Antibody side chains at the N-terminal face of RVIR1_01790

A phenylalanine just after the opening methionine is the most distinctive residue of this site on the target, the UPF0125 protein RVIR1_01790 from Pseudomonadota. It sits in a strand, and the site continues across a second strand into a loop bearing two alanines. The binder is an antibody Fv. Every structure and outcome described here comes from computation, and none has been measured.

Target sequence: MFIQIEVAFASDKNQLIIPLSVSAACCIEEAIQHSGILSHFPEIDLTKNKVGIFGKLRPLNTLVQAGDRVEIYRALSIDPKKTRINRAKKQKALL

Starting Fv: VH: EVQLVQSGAEVKKPGASVKVSCKASGYTFTKHVIHWVRQAPGQGLEWIGGISPIKSRAFYRRKFQGRVTMTADTSTSTVYMELSSLRSEDTAVYYCARESPPKGFYFDYWGQGTLVTVSS VL: DVQVTQSPSSLSASVGDRVTITCRSSQSVYDSYGKNFLSWYLHKPGKAPQLLIYEASNRASGVPDRFSGSGSGTDFTLTISSLQPEDFATYYCQQEGPKSSTFGQGTKVEIK

Here is the predicted structure of the unmutated complex.
Amino acid sequence: MFIQIEVAFASDKNQLIIPLSVSAACCIEEAIQHSGILSHFPEIDLTKNKVGIFGKLRPLNTLVQAGDRVEIYRALSIDPKKTRINRAKKQKALL
Amino acid sequence: EVQLVQSGAEVKKPGASVKVSCKASGYTFTKHVIHWVRQAPGQGLEWIGGISPIKSRAFYRRKFQGRVTMTADTSTSTVYMELSSLRSEDTAVYYCARESPPKGFYFDYWGQGTLVTVSS
Amino acid sequence: DVQVTQSPSSLSASVGDRVTITCRSSQSVYDSYGKNFLSWYLHKPGKAPQLLIYEASNRASGVPDRFSGSGSGTDFTLTISSLQPEDFATYYCQQEGPKSSTFGQGTKVEIK
Repeated sequence: MFIQIEVAFASDKNQLIIPLSVSAACCIEEAIQHSGILSHFPEIDLTKNKVGIFGKLRPLNTLVQAGDRVEIYRALSIDPKKTRINRAKKQKALL
Repeated sequence: EVQLVQSGAEVKKPGASVKVSCKASGYTFTKHVIHWVRQAPGQGLEWIGGISPIKSRAFYRRKFQGRVTMTADTSTSTVYMELSSLRSEDTAVYYCARESPPKGFYFDYWGQGTLVTVSS
Repeated sequence: DVQVTQSPSSLSASVGDRVTITCRSSQSVYDSYGKNFLSWYLHKPGKAPQLLIYEASNRASGVPDRFSGSGSGTDFTLTISSLQPEDFATYYCQQEGPKSSTFGQGTKVEIK
């Protein structure tokens, strides 16, 4: 017996929703791993990206239910190099 | 090595109940559903139901609803199937079987079987 | 509720014969995601069933390459290309679905 779910991620440029059938013992982390979505978006890091079901954050070990959409949310990325570049441009303009 | 070891043969009278155990080893017990399948003499395989060990989430074939109860004990890595109101047609070999990883839906490891005989 | 019918119910064959067993499901056994949730098992008296084929066509670990599965949707086939002495057994297909798991009635392969 299986249950049917979806696993979804949206980047800045691309969105993917992968339907899959999983065991009644399946958790969010296993659903994400078996969907293949990590191969499509190598930037996903489950230690940094939050996950949830229908917009609500959930731990990775949460059991999924039939009809669930497992969602991987974008991580906030702060690039220290971009911050230094912006400061340098501001300094250059003052000169 | 994955193993499913079942309790021994049982002889019961009509109207009684039987409880069969299935002890799992060699894998993460909570990661796999355990199913129960029986074979009556001269008959094919018949699926009874299954249980996810996490929170003992069980589901049963409609035919058995109301007569079967499946439970799991994570501390001993053991599942149980109890069949009540036994009839002579419940005489069968009862197997527990492990469901494959979340992506596949086949029974990759089976217990040795438990003969349950229901006779007057 | 899904019904699964195997054909034939029994057959007699000799060592070296090619054997073909069919399985027909009352509903499609592959999901909209491209997976065929049909498997094949070998069962001998006094022993537990043994998985042969999963997802219609994939051999389980340790299963000899004389066993092959094919088909999709509602019609599936198990083929044994050259029957060996250890292959005399009853074969079952199994369809997995969202509400239940269903076995075919079995096909007994007997020595001729």

Binder residues carry H: for the heavy chain or L: for the light chain, and target residues have no prefix. Numbering runs sequentially along each chain and follows no antibody scheme. Each mutant is made from the running best, initially the starting Fv, and compared with it.

L:E96D, in CDR-L3, is predicted to bind worse. The glutamate lies against target M1 and hydrogen-bonds to its backbone, whereas the aspartate mutant cannot be placed reliably on the target. Aspartate keeps the charge but is one methylene shorter, so reach may matter here.

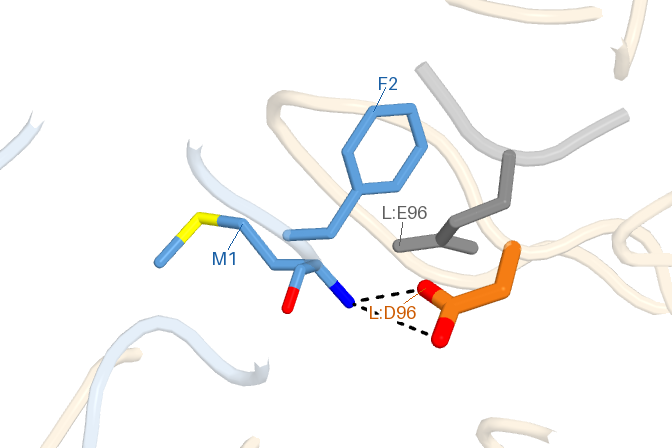
L:E96D beside target M1 and F2, with the old side chain in gray, the new one in orange and target residues in blue. The close-ups each come from a single predicted structure, whose polar contacts are dashed; only those that persist from model to model count as bonds in the text.

With L:D31F, in CDR-L1, the modelled interaction gets weaker. The aspartate hydrogen-bonds to target S21, which a phenyl ring cannot do. That loss or the added bulk could be responsible, but the mutant's binding geometry is too uncertain to tell.

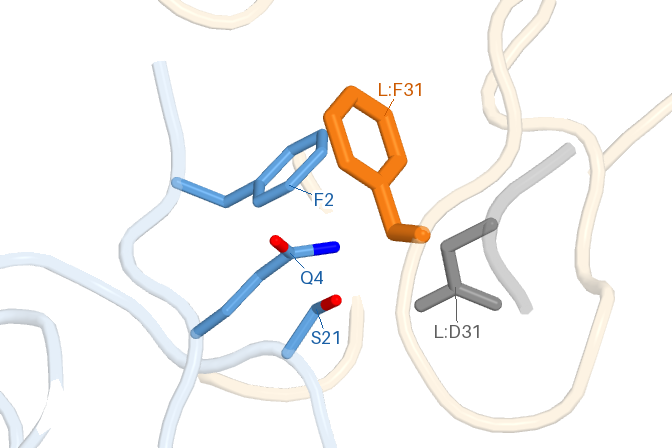
L:D31F laid onto the earlier design's pose, with target F2, Q4 and S21.

H:F105Y, in CDR-H3, is expected to hurt. The phenylalanine rests against target F2, S21, V22 and S23, bridging separate stretches of the chain. Tyrosine adds only a hydroxyl, which may be hard to accommodate there, although no dependable structure emerges to confirm this.

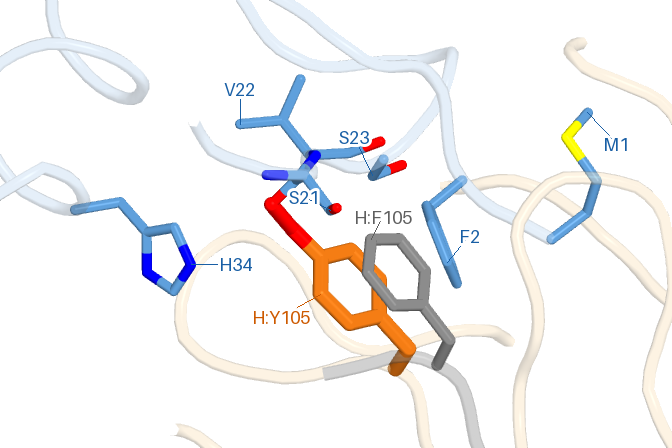
H:F105Y with target M1, F2, S21 to S23 and H34.

The CDR-H1 mutant H:K31H is predicted to bind worse. The lysine only grazes target E30, and the mutant's placement is unresolved, so contacts explain little. Mostly neutral histidine may give up an attraction to that glutamate. The starting Fv remains the running best.

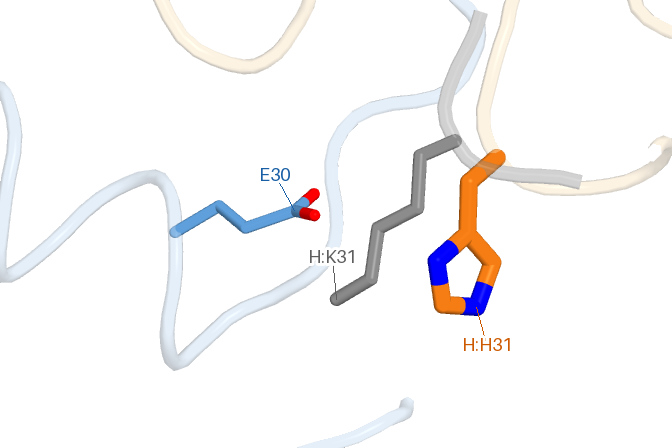
H:K31H with target E30.

H:S52V, in CDR-H2, makes the modelled interaction far stronger. Serine touches target A25, while valine covers both A24 and A25. A small, branched, nonpolar side chain plausibly suits the alanine methyl groups better than a hydroxyl does. Although L:Y33 loses its contact with target Q4, this mutant becomes the running best.

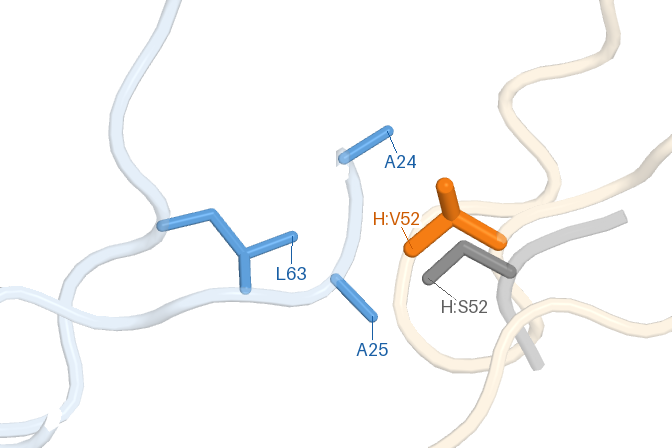
H:S52V with target A24, A25 and L63.

L:Y33V, in CDR-L1, leaves predicted binding about the same. The tyrosine lies along target P19 and L20 and hydrogen-bonds to their backbone, whereas valine keeps only the packing against P19. Elsewhere H:V33 leaves target A25, but H:E99 gains a hydrogen bond to the M1 backbone and L:D31 settles against S21. The gains may offset the losses, and the substitution is not kept.

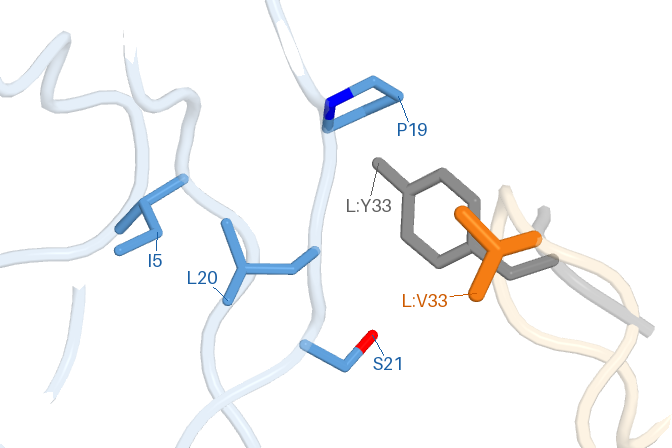
L:Y33V with target I5, P19, L20 and S21.

H:F105V weakens the modelled interaction. Where phenylalanine spans target F2 and S21 to S23, valine reaches only F2, and L:Y33 also stops packing against target L20. Nonpolar character alone seems insufficient without the breadth of the ring.

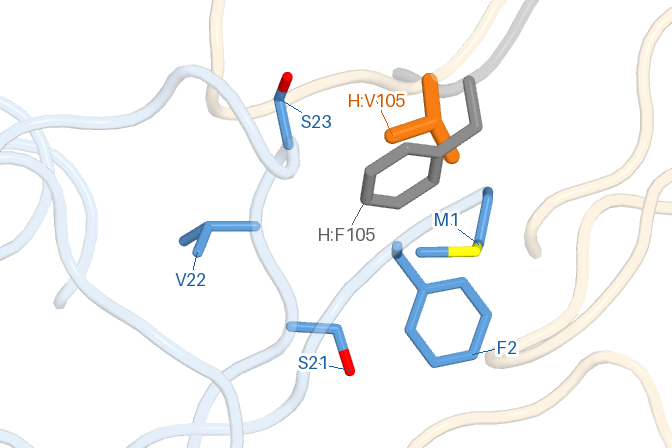
H:F105V with target M1, F2 and S21 to S23.

L:G97L, in CDR-L3, is predicted to bind far better. Glycine and leucine make the same main-chain hydrogen bond with target F2, so the visible changes lie elsewhere. H:V33, H:H35 and H:F105 all gain contact with target M1, while H:V33 leaves A25 and L:D31 loses its hydrogen bond to S21. Leucine may restrain a flexible loop and help the binder close around the methionine. It joins H:S52V in the running best.

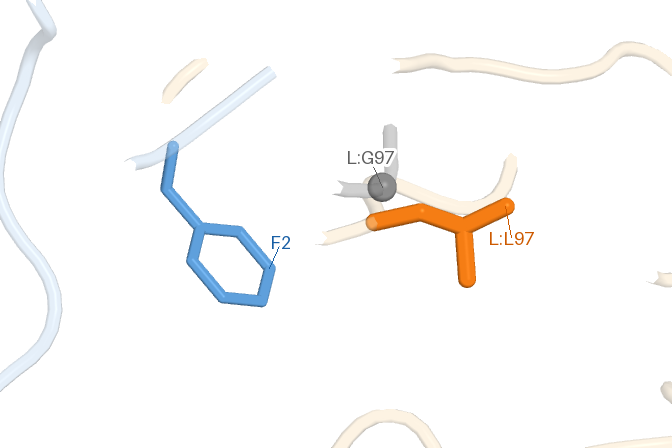
L:G97L with target F2.

Further along CDR-L3, L:S100D is expected to hurt badly. Serine just brushes target M1, and aspartate makes no lasting contact with the target. H:E99 gains a hydrogen bond to the M1 backbone, but H:V33 loses M1, H:F59 loses A24, and H:R57 loses its bond to the backbone of target V64. An added charge near the methionine may disturb the surrounding fit.

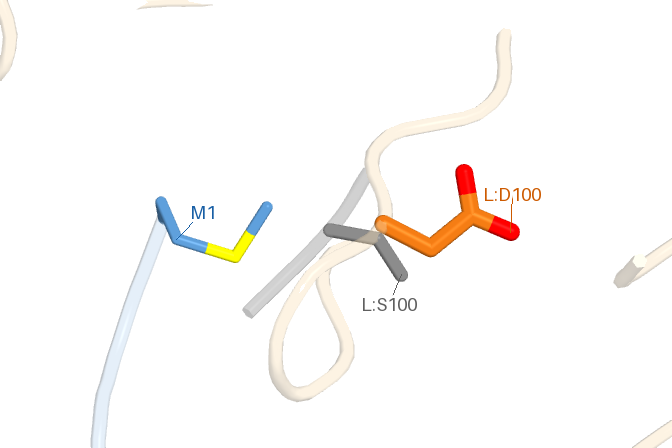
L:S100D with target M1.

With H:P101F, in CDR-H3, the modelled interaction gets stronger. Proline has no consistent partner on the target, whereas phenylalanine lies against V22, S23, C26 and the helix residue H34. The ring appears to fill a partly nonpolar patch where strand, loop and helix meet. H:V33 also regains target A25, while H:F105 gives up M1. The substitution is carried forward with H:S52V/L:G97L.

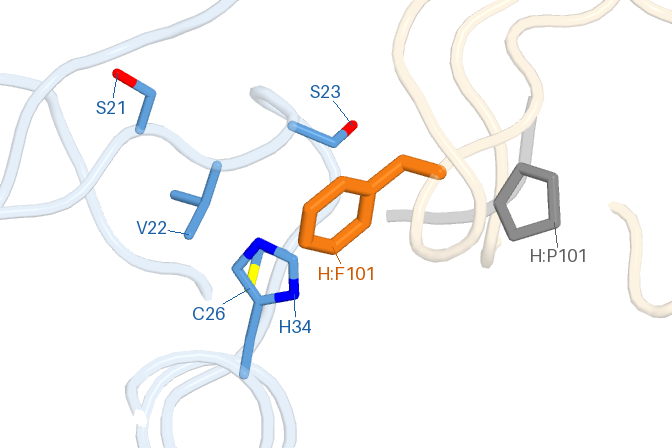
H:P101F with target S21 to S23, C26 and H34.

H:F105G is predicted to bind far worse. Removing the ring removes its packing against target F2, S21 and V22, and glycine offers no stable contact in return. The binder shifts: H:I54 meets target A25 and H:K55 reaches L63 and the A24 backbone, while H:V33 leaves both alanines and H:F59 leaves A24. This suggests that the ring helps set the orientation of the whole Fv.

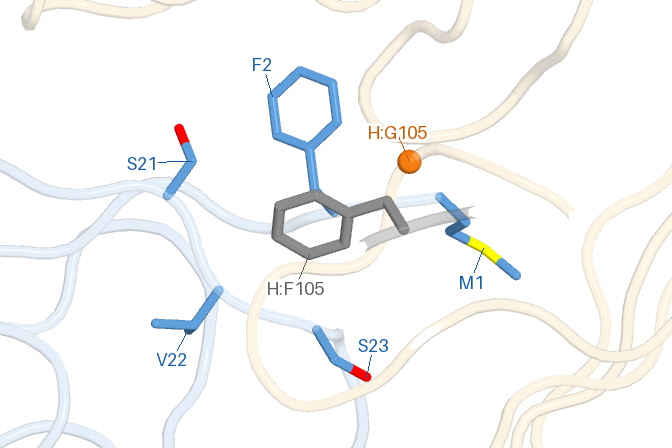
H:F105G with target M1, F2 and S21 to S23.

L:P98V, in CDR-L3, makes the modelled interaction much weaker. The proline sits against target F2, between residues that hydrogen-bond to the F2 backbone. Its rigid ring may hold that segment in shape, but the valine mutant yields no trustworthy arrangement in which to check the idea.

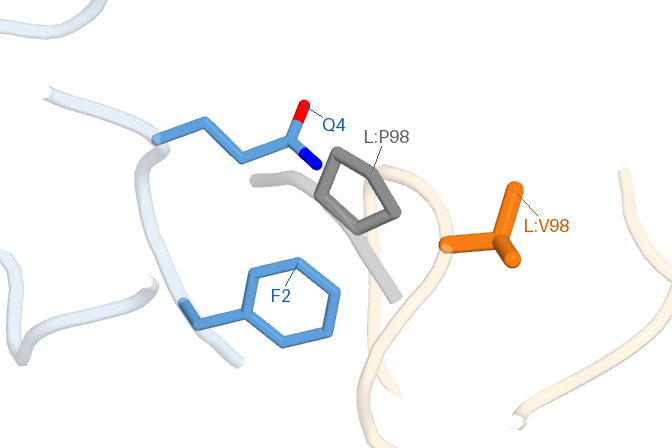
L:P98V laid onto the earlier design's pose, with target F2 and Q4.

Next door, L:K99L is expected to make little difference. Both residues form a main-chain hydrogen bond with target F2. Leucine adds contact with target I3, while H:V33 loses A25. The backbone seems to do the main work at this position, and the running best keeps its lysine.

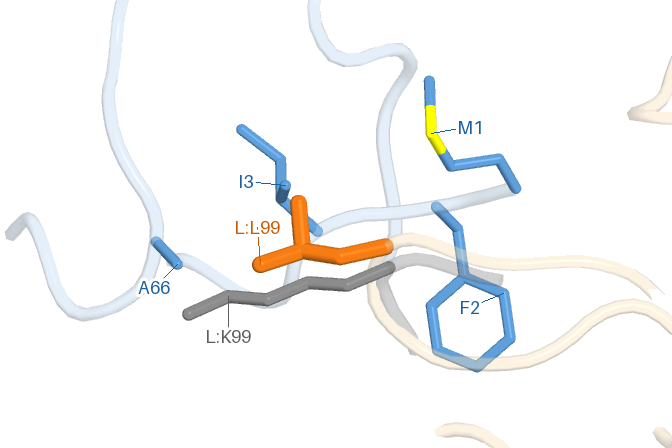
L:K99L with target M1, F2, I3 and A66.

H:F105R is predicted to bind much worse. Arginine still touches target F2, but replaces the packing against S21 and V22 with a hydrogen bond to S21. The Fv moves, and H:V33 loses target M1, A24 and A25. New contacts from H:K31 to E30, H:V52 to M1 and H:I54 to A25 do not compensate. A flexible, charged side chain is apparently a poor substitute for a flat, nonpolar one.

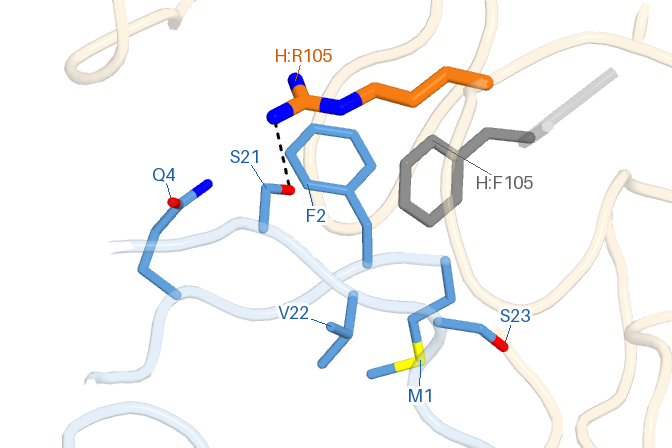
H:F105R with target M1, F2, Q4 and S21 to S23.

With L:L97W, the modelled interaction gets far weaker. The main-chain hydrogen bond with target F2 survives, so the contacts do not explain the result. Since leucine outperforms both glycine and tryptophan, the position may need some bulk yet lack room for an indole.

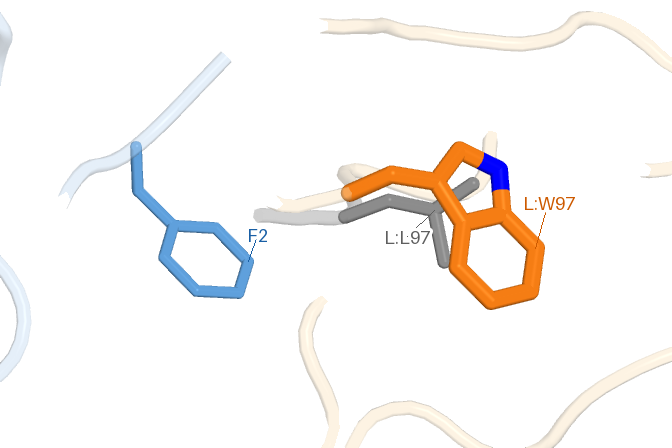
L:L97W with target F2.

H:V33P, in CDR-H1, is expected to hurt. Valine contacts target M1, A24 and A25, while proline merely skims M1 and S23. In CDR-H2, H:V52 picks up M1, H:I54 picks up A25 and H:K55 bonds to the A24 backbone. However, H:F59 loses A24, H:F101 loses V22 and H:E99 loses its hydrogen bond to S23. Proline probably fills the space less well and may also distort the backbone.

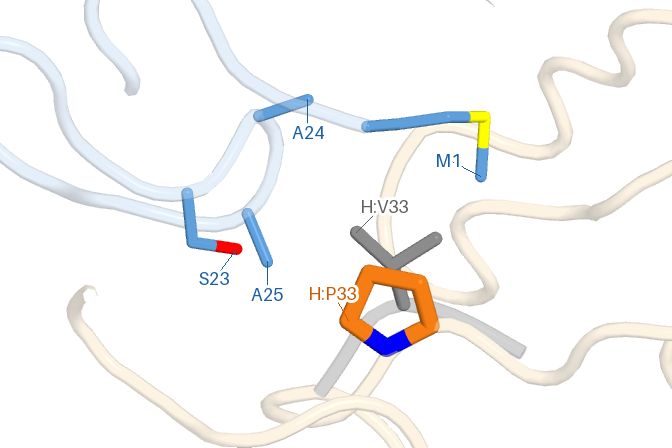
H:V33P with target M1 and S23 to A25.

H:F101L weakens the modelled interaction. Phenylalanine covers target V22, S23, C26 and H34, but leucine makes only glancing contact with S23. H:P102 takes up contact with H34, and H:V33 loses A25. With both leucine and proline falling short, this patch seems to favor a broad aromatic face.

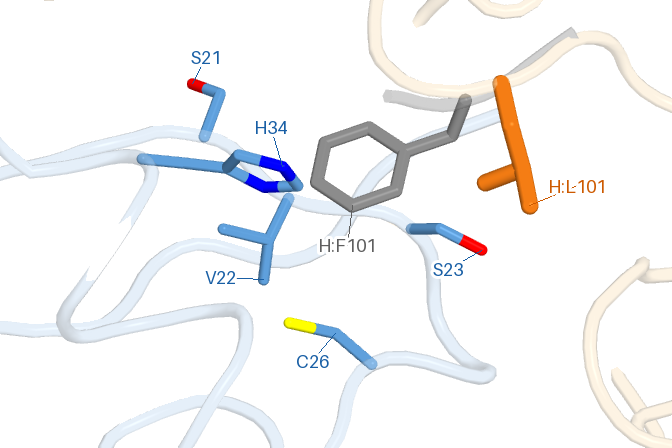
H:F101L with target S21 to S23, C26 and H34.

L:E96S is predicted to bind worse. In the running best, glutamate hydrogen-bonds to the target M1 backbone and leans on F2; serine loses the bond and scarcely reaches F2. H:K31 gains contact with target E30 and the A25 backbone, and H:I54 with A25, but H:V33 leaves both alanines and H:F59 leaves A24. As with aspartate, the side chain is probably too short.

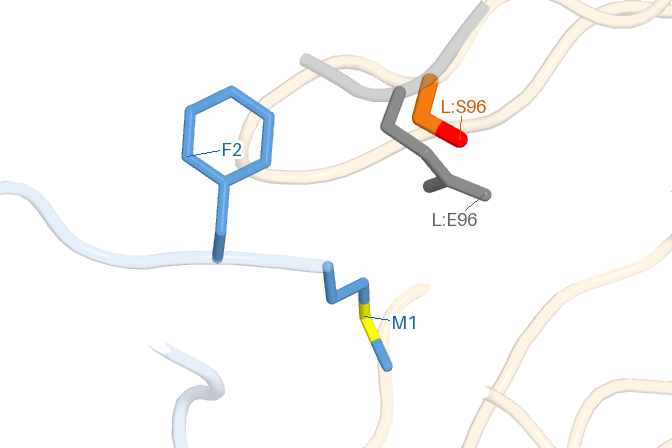
L:E96S with target M1 and F2.

The best design overall is H:S52V/H:P101F/L:G97L. It is predicted to bind far better than the starting Fv, and its interface is modelled with confidence.

Final sequence: VH: EVQLVQSGAEVKKPGASVKVSCKASGYTFTKHVIHWVRQAPGQGLEWIGGIVPIKSRAFYRRKFQGRVTMTADTSTSTVYMELSSLRSEDTAVYYCARESFPKGFYFDYWGQGTLVTVSS VL: DVQVTQSPSSLSASVGDRVTITCRSSQSVYDSYGKNFLSWYLHKPGKAPQLLIYEASNRASGVPDRFSGSGSGTDFTLTISSLQPEDFATYYCQQELPKSSTFGQGTKVEIK

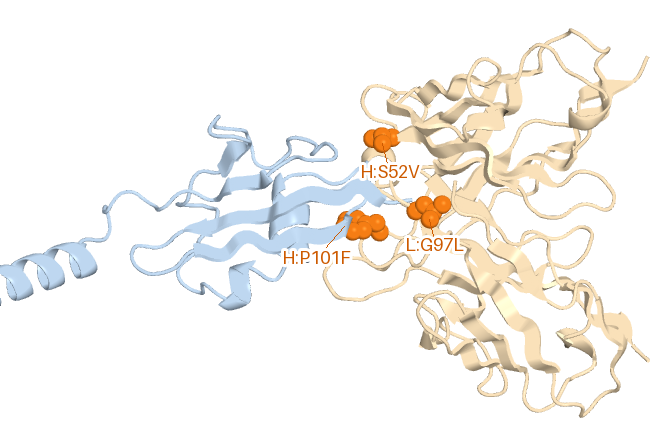
The whole final complex, with the target in pale blue, the binder in pale orange and side chains that differ from the start as orange spheres.

The predictions favor a binder that encloses target M1 and F2. CDR-L3 supplies main-chain hydrogen bonds from L:L97 and L:K99, a rigid proline at L:P98, and the long reach of L:E96. At L:97, medium-sized leucine is preferred. On the heavy chain, the models favor phenylalanine at H:105, spanning target F2, S21 and V22, and at H:101, reaching C26 and H34. Compact valines at H:33 and H:52 suit the target's alanine loop, and lysine is preferred to histidine at H:31, where it forms a salt bridge with target E30 in the final model.

L:33 and L:99 each tolerate the aliphatic replacement tried. The predictions argue against shortening L:E96, replacing L:P98 with valine or exchanging either CDR-H3 phenylalanine at H:101 and H:105, the latter even for tyrosine. They also disfavor large aromatics at L:31 and L:97, proline at H:33, and aspartate at L:100 beside the target's opening methionine.